# Substitutions in a minibinder against an SRPBCC family protein

The target is an SRPBCC family protein from the Terrabacteria group.

Target sequence: MTASQRHFEFAFAPSYRPLARAFRVTPKTAWVEVGDEALEARFGPWHVRTPLTNITGVAVTGPYAFWKTAGPARLAITDRGLTFATNGDRGVLILFKTPVRGLDPLGILRHPELTVTVADVEGLAELLRARTPS

Starting binder sequence: SAADYTAMELMANLIEQLFKAKSKAERDAVYKKMERVLKTYGFSDKETDETVDEAKELFDGPNRPEVMKERQ

Every structure and effect here is computed rather than measured, with each outcome drawn from a comparison of predicted interfaces.

## E16D

What does E16D do to the predicted strength of the complex? It weakens it relative to the reference, the best design so far, which remains the starting binder until a variant beats it.

Neither glutamate nor aspartate at this position in binder helix 1 holds a steady contact with the target, and binder M8 even gains one with target L19. The contacts do not explain the loss, though aspartate's poorer fit to helices may contribute.

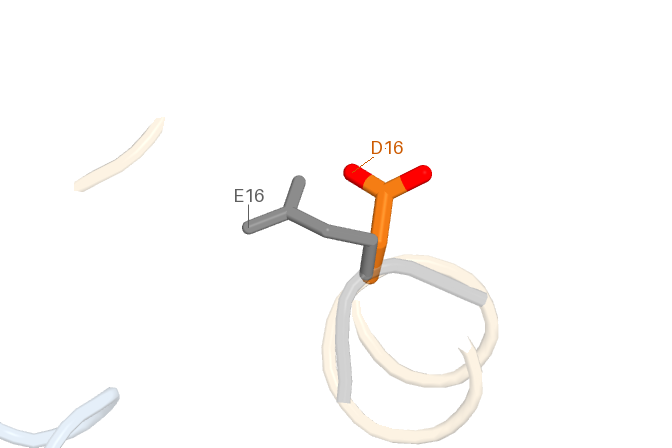
E16D, with no target residue near enough to draw; close-ups show the old side chain in gray, the new one in orange and any target residues in blue. In every panel, a dashed line is a polar contact in that particular model; only those that persist from model to model count as bonds in the text.

## M8Q and F43V

Do M8Q and F43V make the binder bind the target better? No, it is predicted to bind far worse.

In the reference, M8 of helix 1 rests against target F23, P72 and R74, while the binder's loop residue F43 covers target A22 and F23. The variant cannot be placed reliably. A polar glutamine and a small valine may both thin the hydrophobic cover around target F23, but their effects cannot be separated.

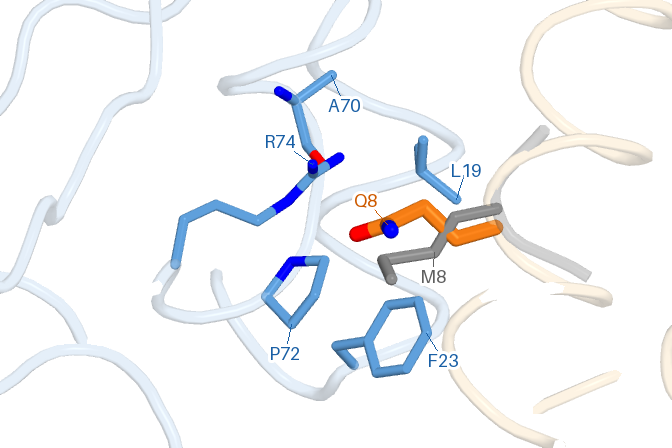
M8Q with target L19, F23, A70, P72 and R74.

## M8Y

Would the M8Y variant bind the target less well than the reference? Yes, far less well in the prediction, so M8 stays.

The flexible methionine fits among target F23, P72 and R74, whereas tyrosine leaves the binder without a dependable binding mode. A rigid ring may be hard to accommodate as this particular binder sits on the target.

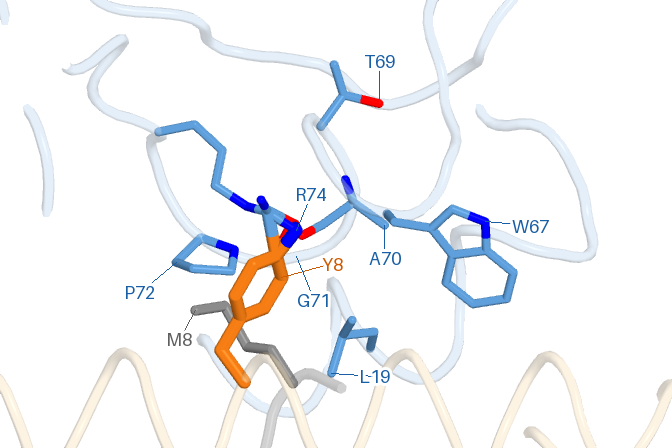
M8Y among target L19, W67, A70, P72 and R74.

## F43I and T51V

What do F43I and T51V do to the strength of the modelled complex? They weaken it greatly, and neither is kept.

Binder F43 lies against target A22 and F23. T51, in binder helix 3, touches target P18 and A22 and hydrogen-bonds to the A22 backbone. Valine has threonine's shape without its hydroxyl, and isoleucine lacks phenylalanine's flat face. Either loss could be why the variant's placement becomes uncertain.

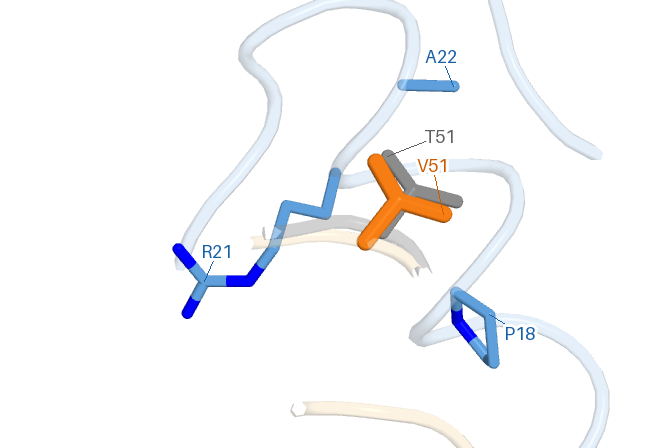
T51V beside target P18, R21 and A22.

## E54F and L58F

Does pairing E54F with L58F improve binding? No, predicted binding falls sharply.

Both positions lie in binder helix 3. E54 contacts target R17 and P18 and forms a salt bridge with the arginine, while L58 meets target P14, R17 and P18. The phenylalanines remove that charge pairing and add bulk on neighboring helical turns, which may explain why no trustworthy complex emerges.

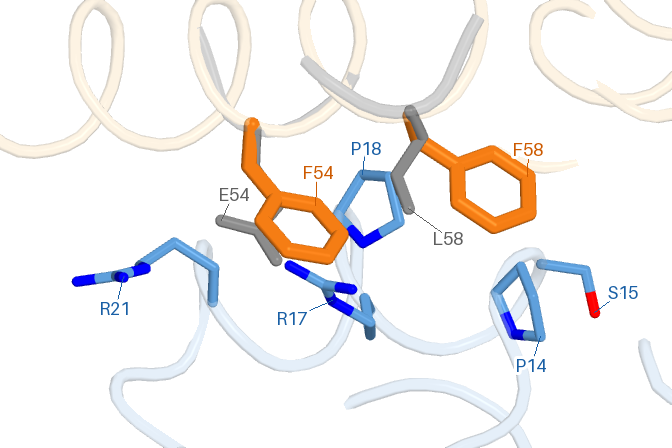
E54F and L58F laid onto the earlier design's pose, with target P14, S15, R17, P18 and R21.

## A12K and E70Y

Would a variant with A12K and E70Y bind less well than the reference? Yes, it is expected to bind much less well.

The small A12 of binder helix 1 sits against target F66, and E70 of binder helix 4 hydrogen-bonds to both the backbone and side chain of target S15. The variant has no well-defined position. Lysine may crowd a close hydrophobic contact, tyrosine may fail to replace the carboxylate's hydrogen bonds, or both.

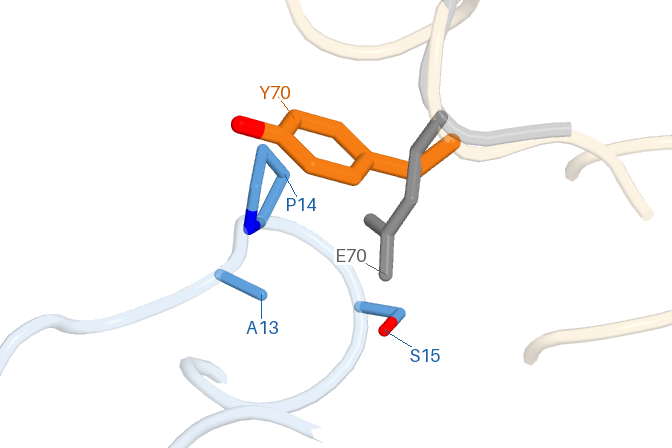
E70Y laid onto the earlier design's pose, near target A13, P14 and S15.

## R71Y

How does R71Y affect the computed strength of the complex? It lowers it by a wide margin.

R71, in binder helix 4, only grazes target S15 and F66, yet with tyrosine there the binder can no longer be positioned with confidence. Such light contacts do not account for so large an effect.

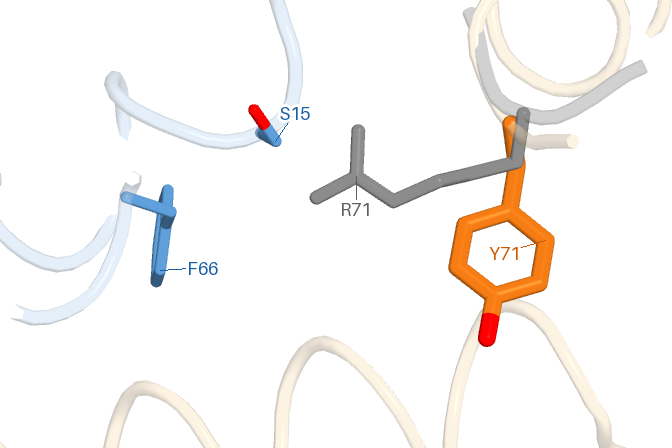
R71Y laid onto the earlier design's pose, with target S15 and F66.

## F43L

Does F43L make the binder hold the target more tightly? No, it is predicted to bind worse, and the reference keeps F43.

The binder's loop phenylalanine lies against target A22 and F23, but leucine merely brushes A22. Binder Y41 picks up a contact with target F23, while binder T51 loses its hydrogen bond to the target A22 backbone and binder E50 its packing against target R21. This single substitution suggests that hydrophobicity alone is not enough here, and that the ring's reach and shape matter.

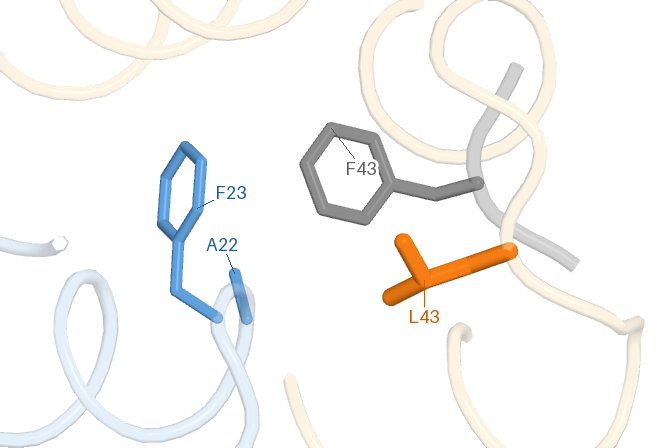
F43L next to target A22 and F23.

## M11W and I15Y

Would M11W with I15Y bind less well than the reference? Yes, predicted binding is far weaker.

In binder helix 1, M11 contacts target L19, and I15 contacts target P18 and F66. Both replacements are large aromatics, and the variant finds no reliable seat. They may overfill a hydrophobic patch that suits slimmer side chains, although either could be mainly responsible.

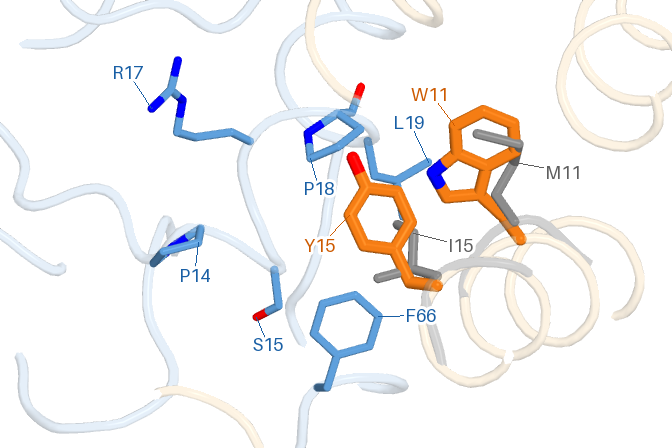
M11W and I15Y laid onto the earlier design's pose, with target S15, P18, L19 and F66.

## E54H

What does E54H do to the predicted strength of the complex? It weakens it severely.

Binder E54 lies along target R17 and P18 and pairs its charge with R17. Histidine is mostly neutral and cannot supply that salt bridge, and the variant's orientation is unresolved. The result points to a need for an acidic side chain in this part of helix 3, and the earlier variant containing E54F is consistent with that.

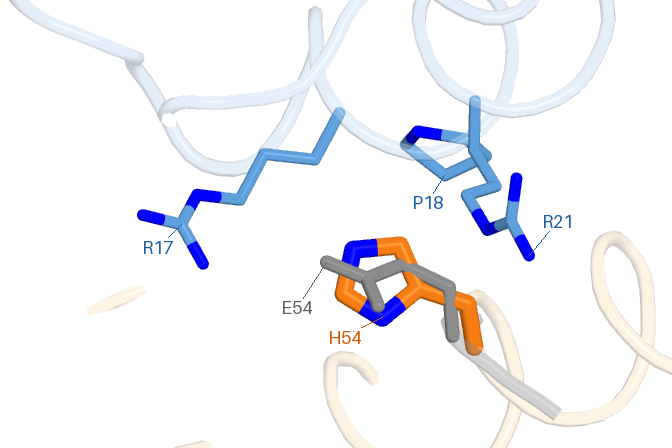
E54H with target R17, P18 and R21.

## E9R and F43D

Do E9R and F43D help the binder bind? No, the prediction is for much poorer binding.

E9, in binder helix 1, has only a glancing contact with target W67, whereas binder F43 covers target A22 and F23. No credible arrangement is found for the variant. A carboxylate facing that nonpolar patch is a likely cause, given that even leucine falls short there, but the charge reversal at position 9 may contribute.

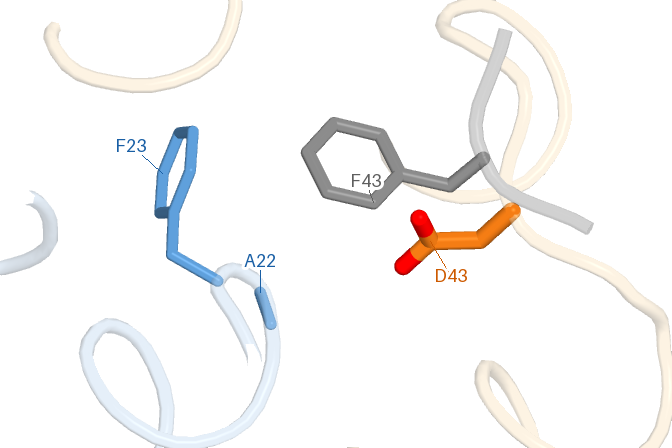
F43D beside target A22 and F23.

## L58I and V67I

Would the variant carrying L58I and V67I bind less well than the reference? Yes, its modelled binding is far worse.

L58 in binder helix 3 and V67 in helix 4 both meet target P14, and L58 also reaches target R17 and P18. The substitutions look mild, moving a branch and adding a carbon, yet the binder's placement becomes unreliable. Together they may disturb the fit around target P14, though the contacts give no clear reason for a loss this large.

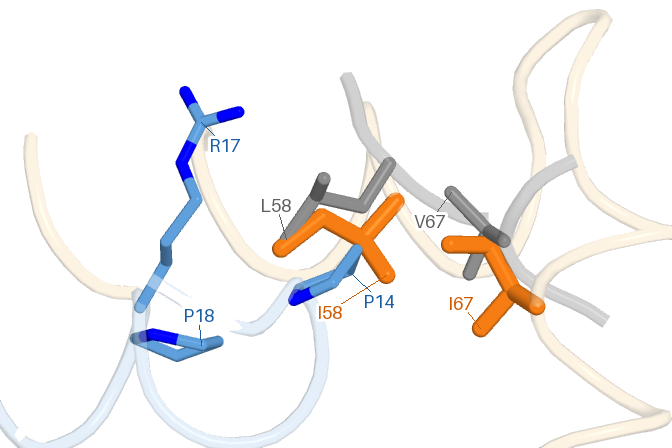
L58I and V67I around target P14, R17 and P18.

## I15L and L58Y

What do I15L and L58Y do to the expected strength of the complex? They reduce it steeply.

Binder I15 and L58 approach target P18 from helices 1 and 3, with I15 also touching target F66 and L58 touching target P14 and R17. The variant yields no settled geometry. Reshaping one side chain while enlarging the other may spoil their shared fit around P18.

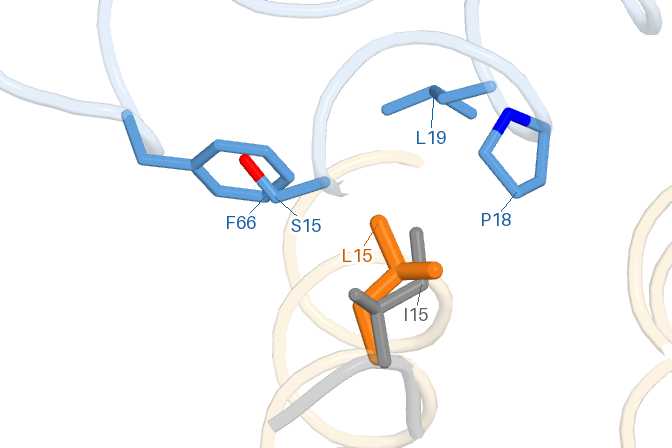
I15L laid onto the earlier design's pose, with target S15, P18, L19 and F66.

## M8F and D53N

Does the binder do better with M8F and D53N? No, it is predicted to bind far worse.

D53, in binder helix 3, has no lasting contact with the target, while binder M8 meets target F23, P72 and R74. As with M8Y, the variant cannot be placed with any certainty. That parallel suggests a ring at position 8 is awkward in the starting binder, although the loss of charge at position 53 is not ruled out as a cause.

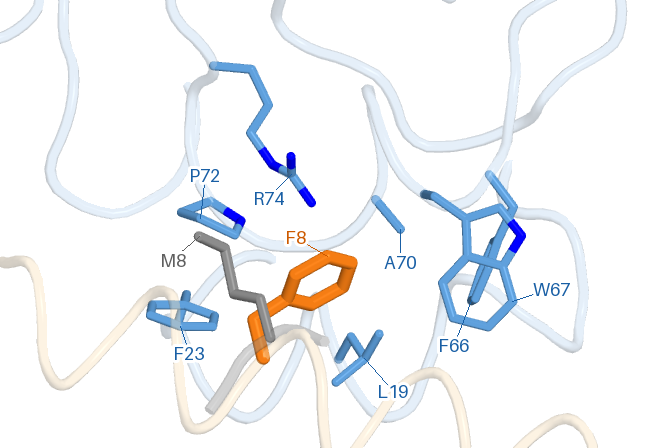
M8F among target L19, F23, F66, W67, P72 and R74.

## E9Q and A55Y

Would a variant with E9Q and A55Y bind less well than the reference? No, it is predicted to bind far better. It becomes the reference, and both substitutions are carried forward.

In binder helix 3, A55 touches only target P18. Y55 spreads across target S15, P18 and L19 and hydrogen-bonds to the S15 backbone. In helix 1, Q9 settles against target W67, which E9 only skims. Tyrosine plausibly fills space that alanine leaves empty, and a neutral amide may suit the indole ring better than a charge does, but neither substitution is tested alone.

Elsewhere, binder Y5 and M8 gain contact with target W67, and M8 gains target L19 while leaving P72. The salt bridge from binder E47 to target R24 is lost, as is the packing of binder E50 against target R21.

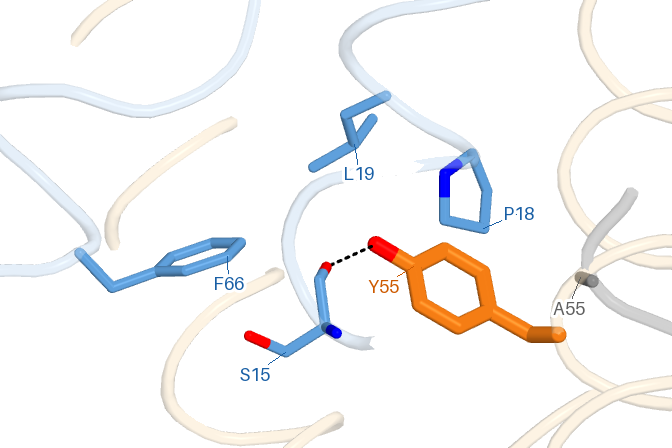
A55Y with target S15, P18, L19 and F66.

## A12W

What does A12W do to the predicted strength of this new complex? It weakens it greatly, so A12 stays.

Alanine lets binder helix 1 lie close to target F66, and with tryptophan no convincing complex forms. The indole probably has too little room. This fits the earlier variant containing A12K, which also puts a much larger side chain here.

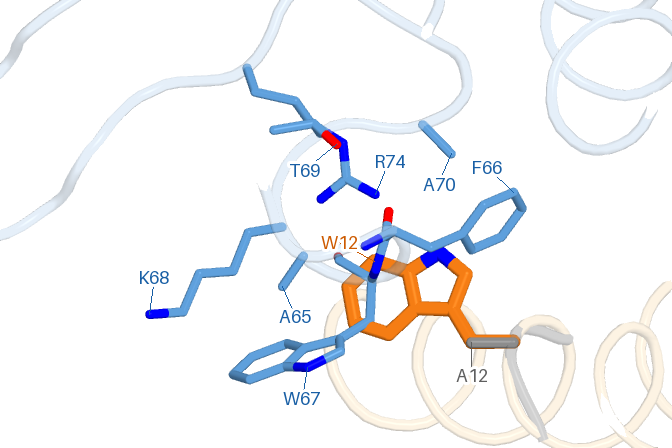
A12W laid onto the earlier design's pose, with target A65, F66, W67, K68 and R74.

## F19N and L58I

Do F19N and L58I make the binder bind better? No, predicted binding stays about the same, and neither is adopted.

F19, in binder helix 1, makes only slight contact with target S15 in the reference, and N19 has no steady partner. Binder L58 meets target P14 and P18, whereas I58 meets S15 and P18, with the binder sitting differently on the target. Isoleucine thus seems tolerable in this setting. The earlier loss with L58I may reflect its pairing with V67I or the absence of Q9 and Y55.

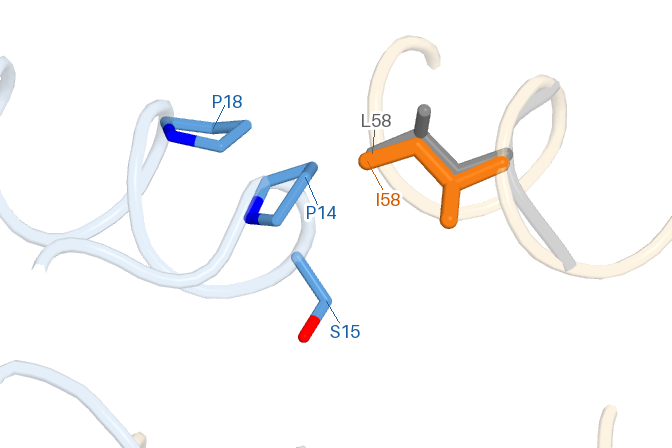
L58I with the old binder laid onto the new pose, near target P14, S15 and P18.

## M8Y alongside E9Q and A55Y

Would adding M8Y now give a variant that binds less well than the reference? No, it is predicted to bind better, and the substitution is kept.

In the reference, binder M8 contacts target L19 and W67. Y8 keeps L19, reaches target F23 and the target's own F43, and hydrogen-bonds to the backbone of target A85. The binder shifts, so that its Y5 meets target W46 and L82 and its S1 backbone hydrogen-bonds to W46. In exchange, binder Y5 and Q9 leave target W67, and binder A12 leaves target F66.

Tyrosine suits a hydrophobic site that also offers a backbone partner for its hydroxyl. Since the same substitution fares far worse in the starting binder, its benefit depends on Q9, Y55 or both, perhaps because they support the shifted arrangement.

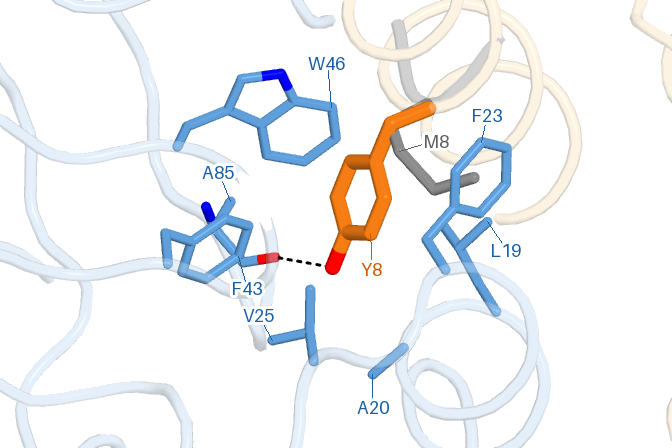
M8Y with the old binder laid onto the new pose, among target L19, F23, F43, W46 and A85.

## The design with M8Y, E9Q and A55Y

The best design overall carries M8Y, E9Q and A55Y. It is predicted to bind far better than the starting binder, and its interface is modelled with confidence.

Final binder sequence: SAADYTAYQLMANLIEQLFKAKSKAERDAVYKKMERVLKTYGFSDKETDETVDEYKELFDGPNRPEVMKERQ

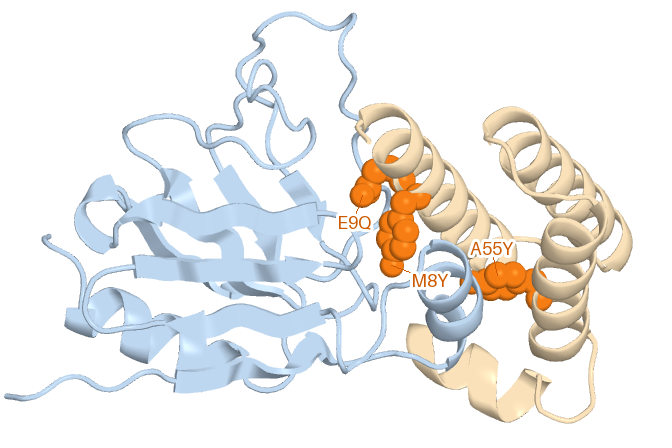
The whole final complex, with the target in pale blue, the binder in pale orange and the side chains changed by M8Y, E9Q and A55Y as orange spheres.

## What this target wants from a binder

The predictions favor hydrophobic cover along the target helix from S15 to F23, secured by hydrogen bonds. In the final design, binder Y55 lies against target P18 and bonds to the backbone at S15 and L19. Binder Y8 sits among target L19, F23 and F43, a ring favored only once Q9 and Y55 are present. Binder Y5 extends the interface to target W46, L82 and F84, and both it and the neutral Q9 bond to the backbone of target T83.

Around these, the predictions favor keeping the binder's phenylalanine at 43 for target A22 and F23, a small residue at 12, and glutamate at 54, which pairs with target R17 at the start and R21 at the end. Glutamate is also preferred to aspartate at 16, and in the final design it bonds to target Y16. The binder's nonpolar M11, I15 and L58 and its polar T51 and E70 look worth keeping too, though they are changed only in paired substitutions.

The predictions disfavor bulk at binder position 12, a smaller or charged residue at 43, loss of the acid at 54 and tyrosine at 71, along with paired aromatics at 11 and 15 or at 54 and 58. Most of these are tested only in the starting binder, and M8Y shows that a preference can reverse when the rest of the interface changes.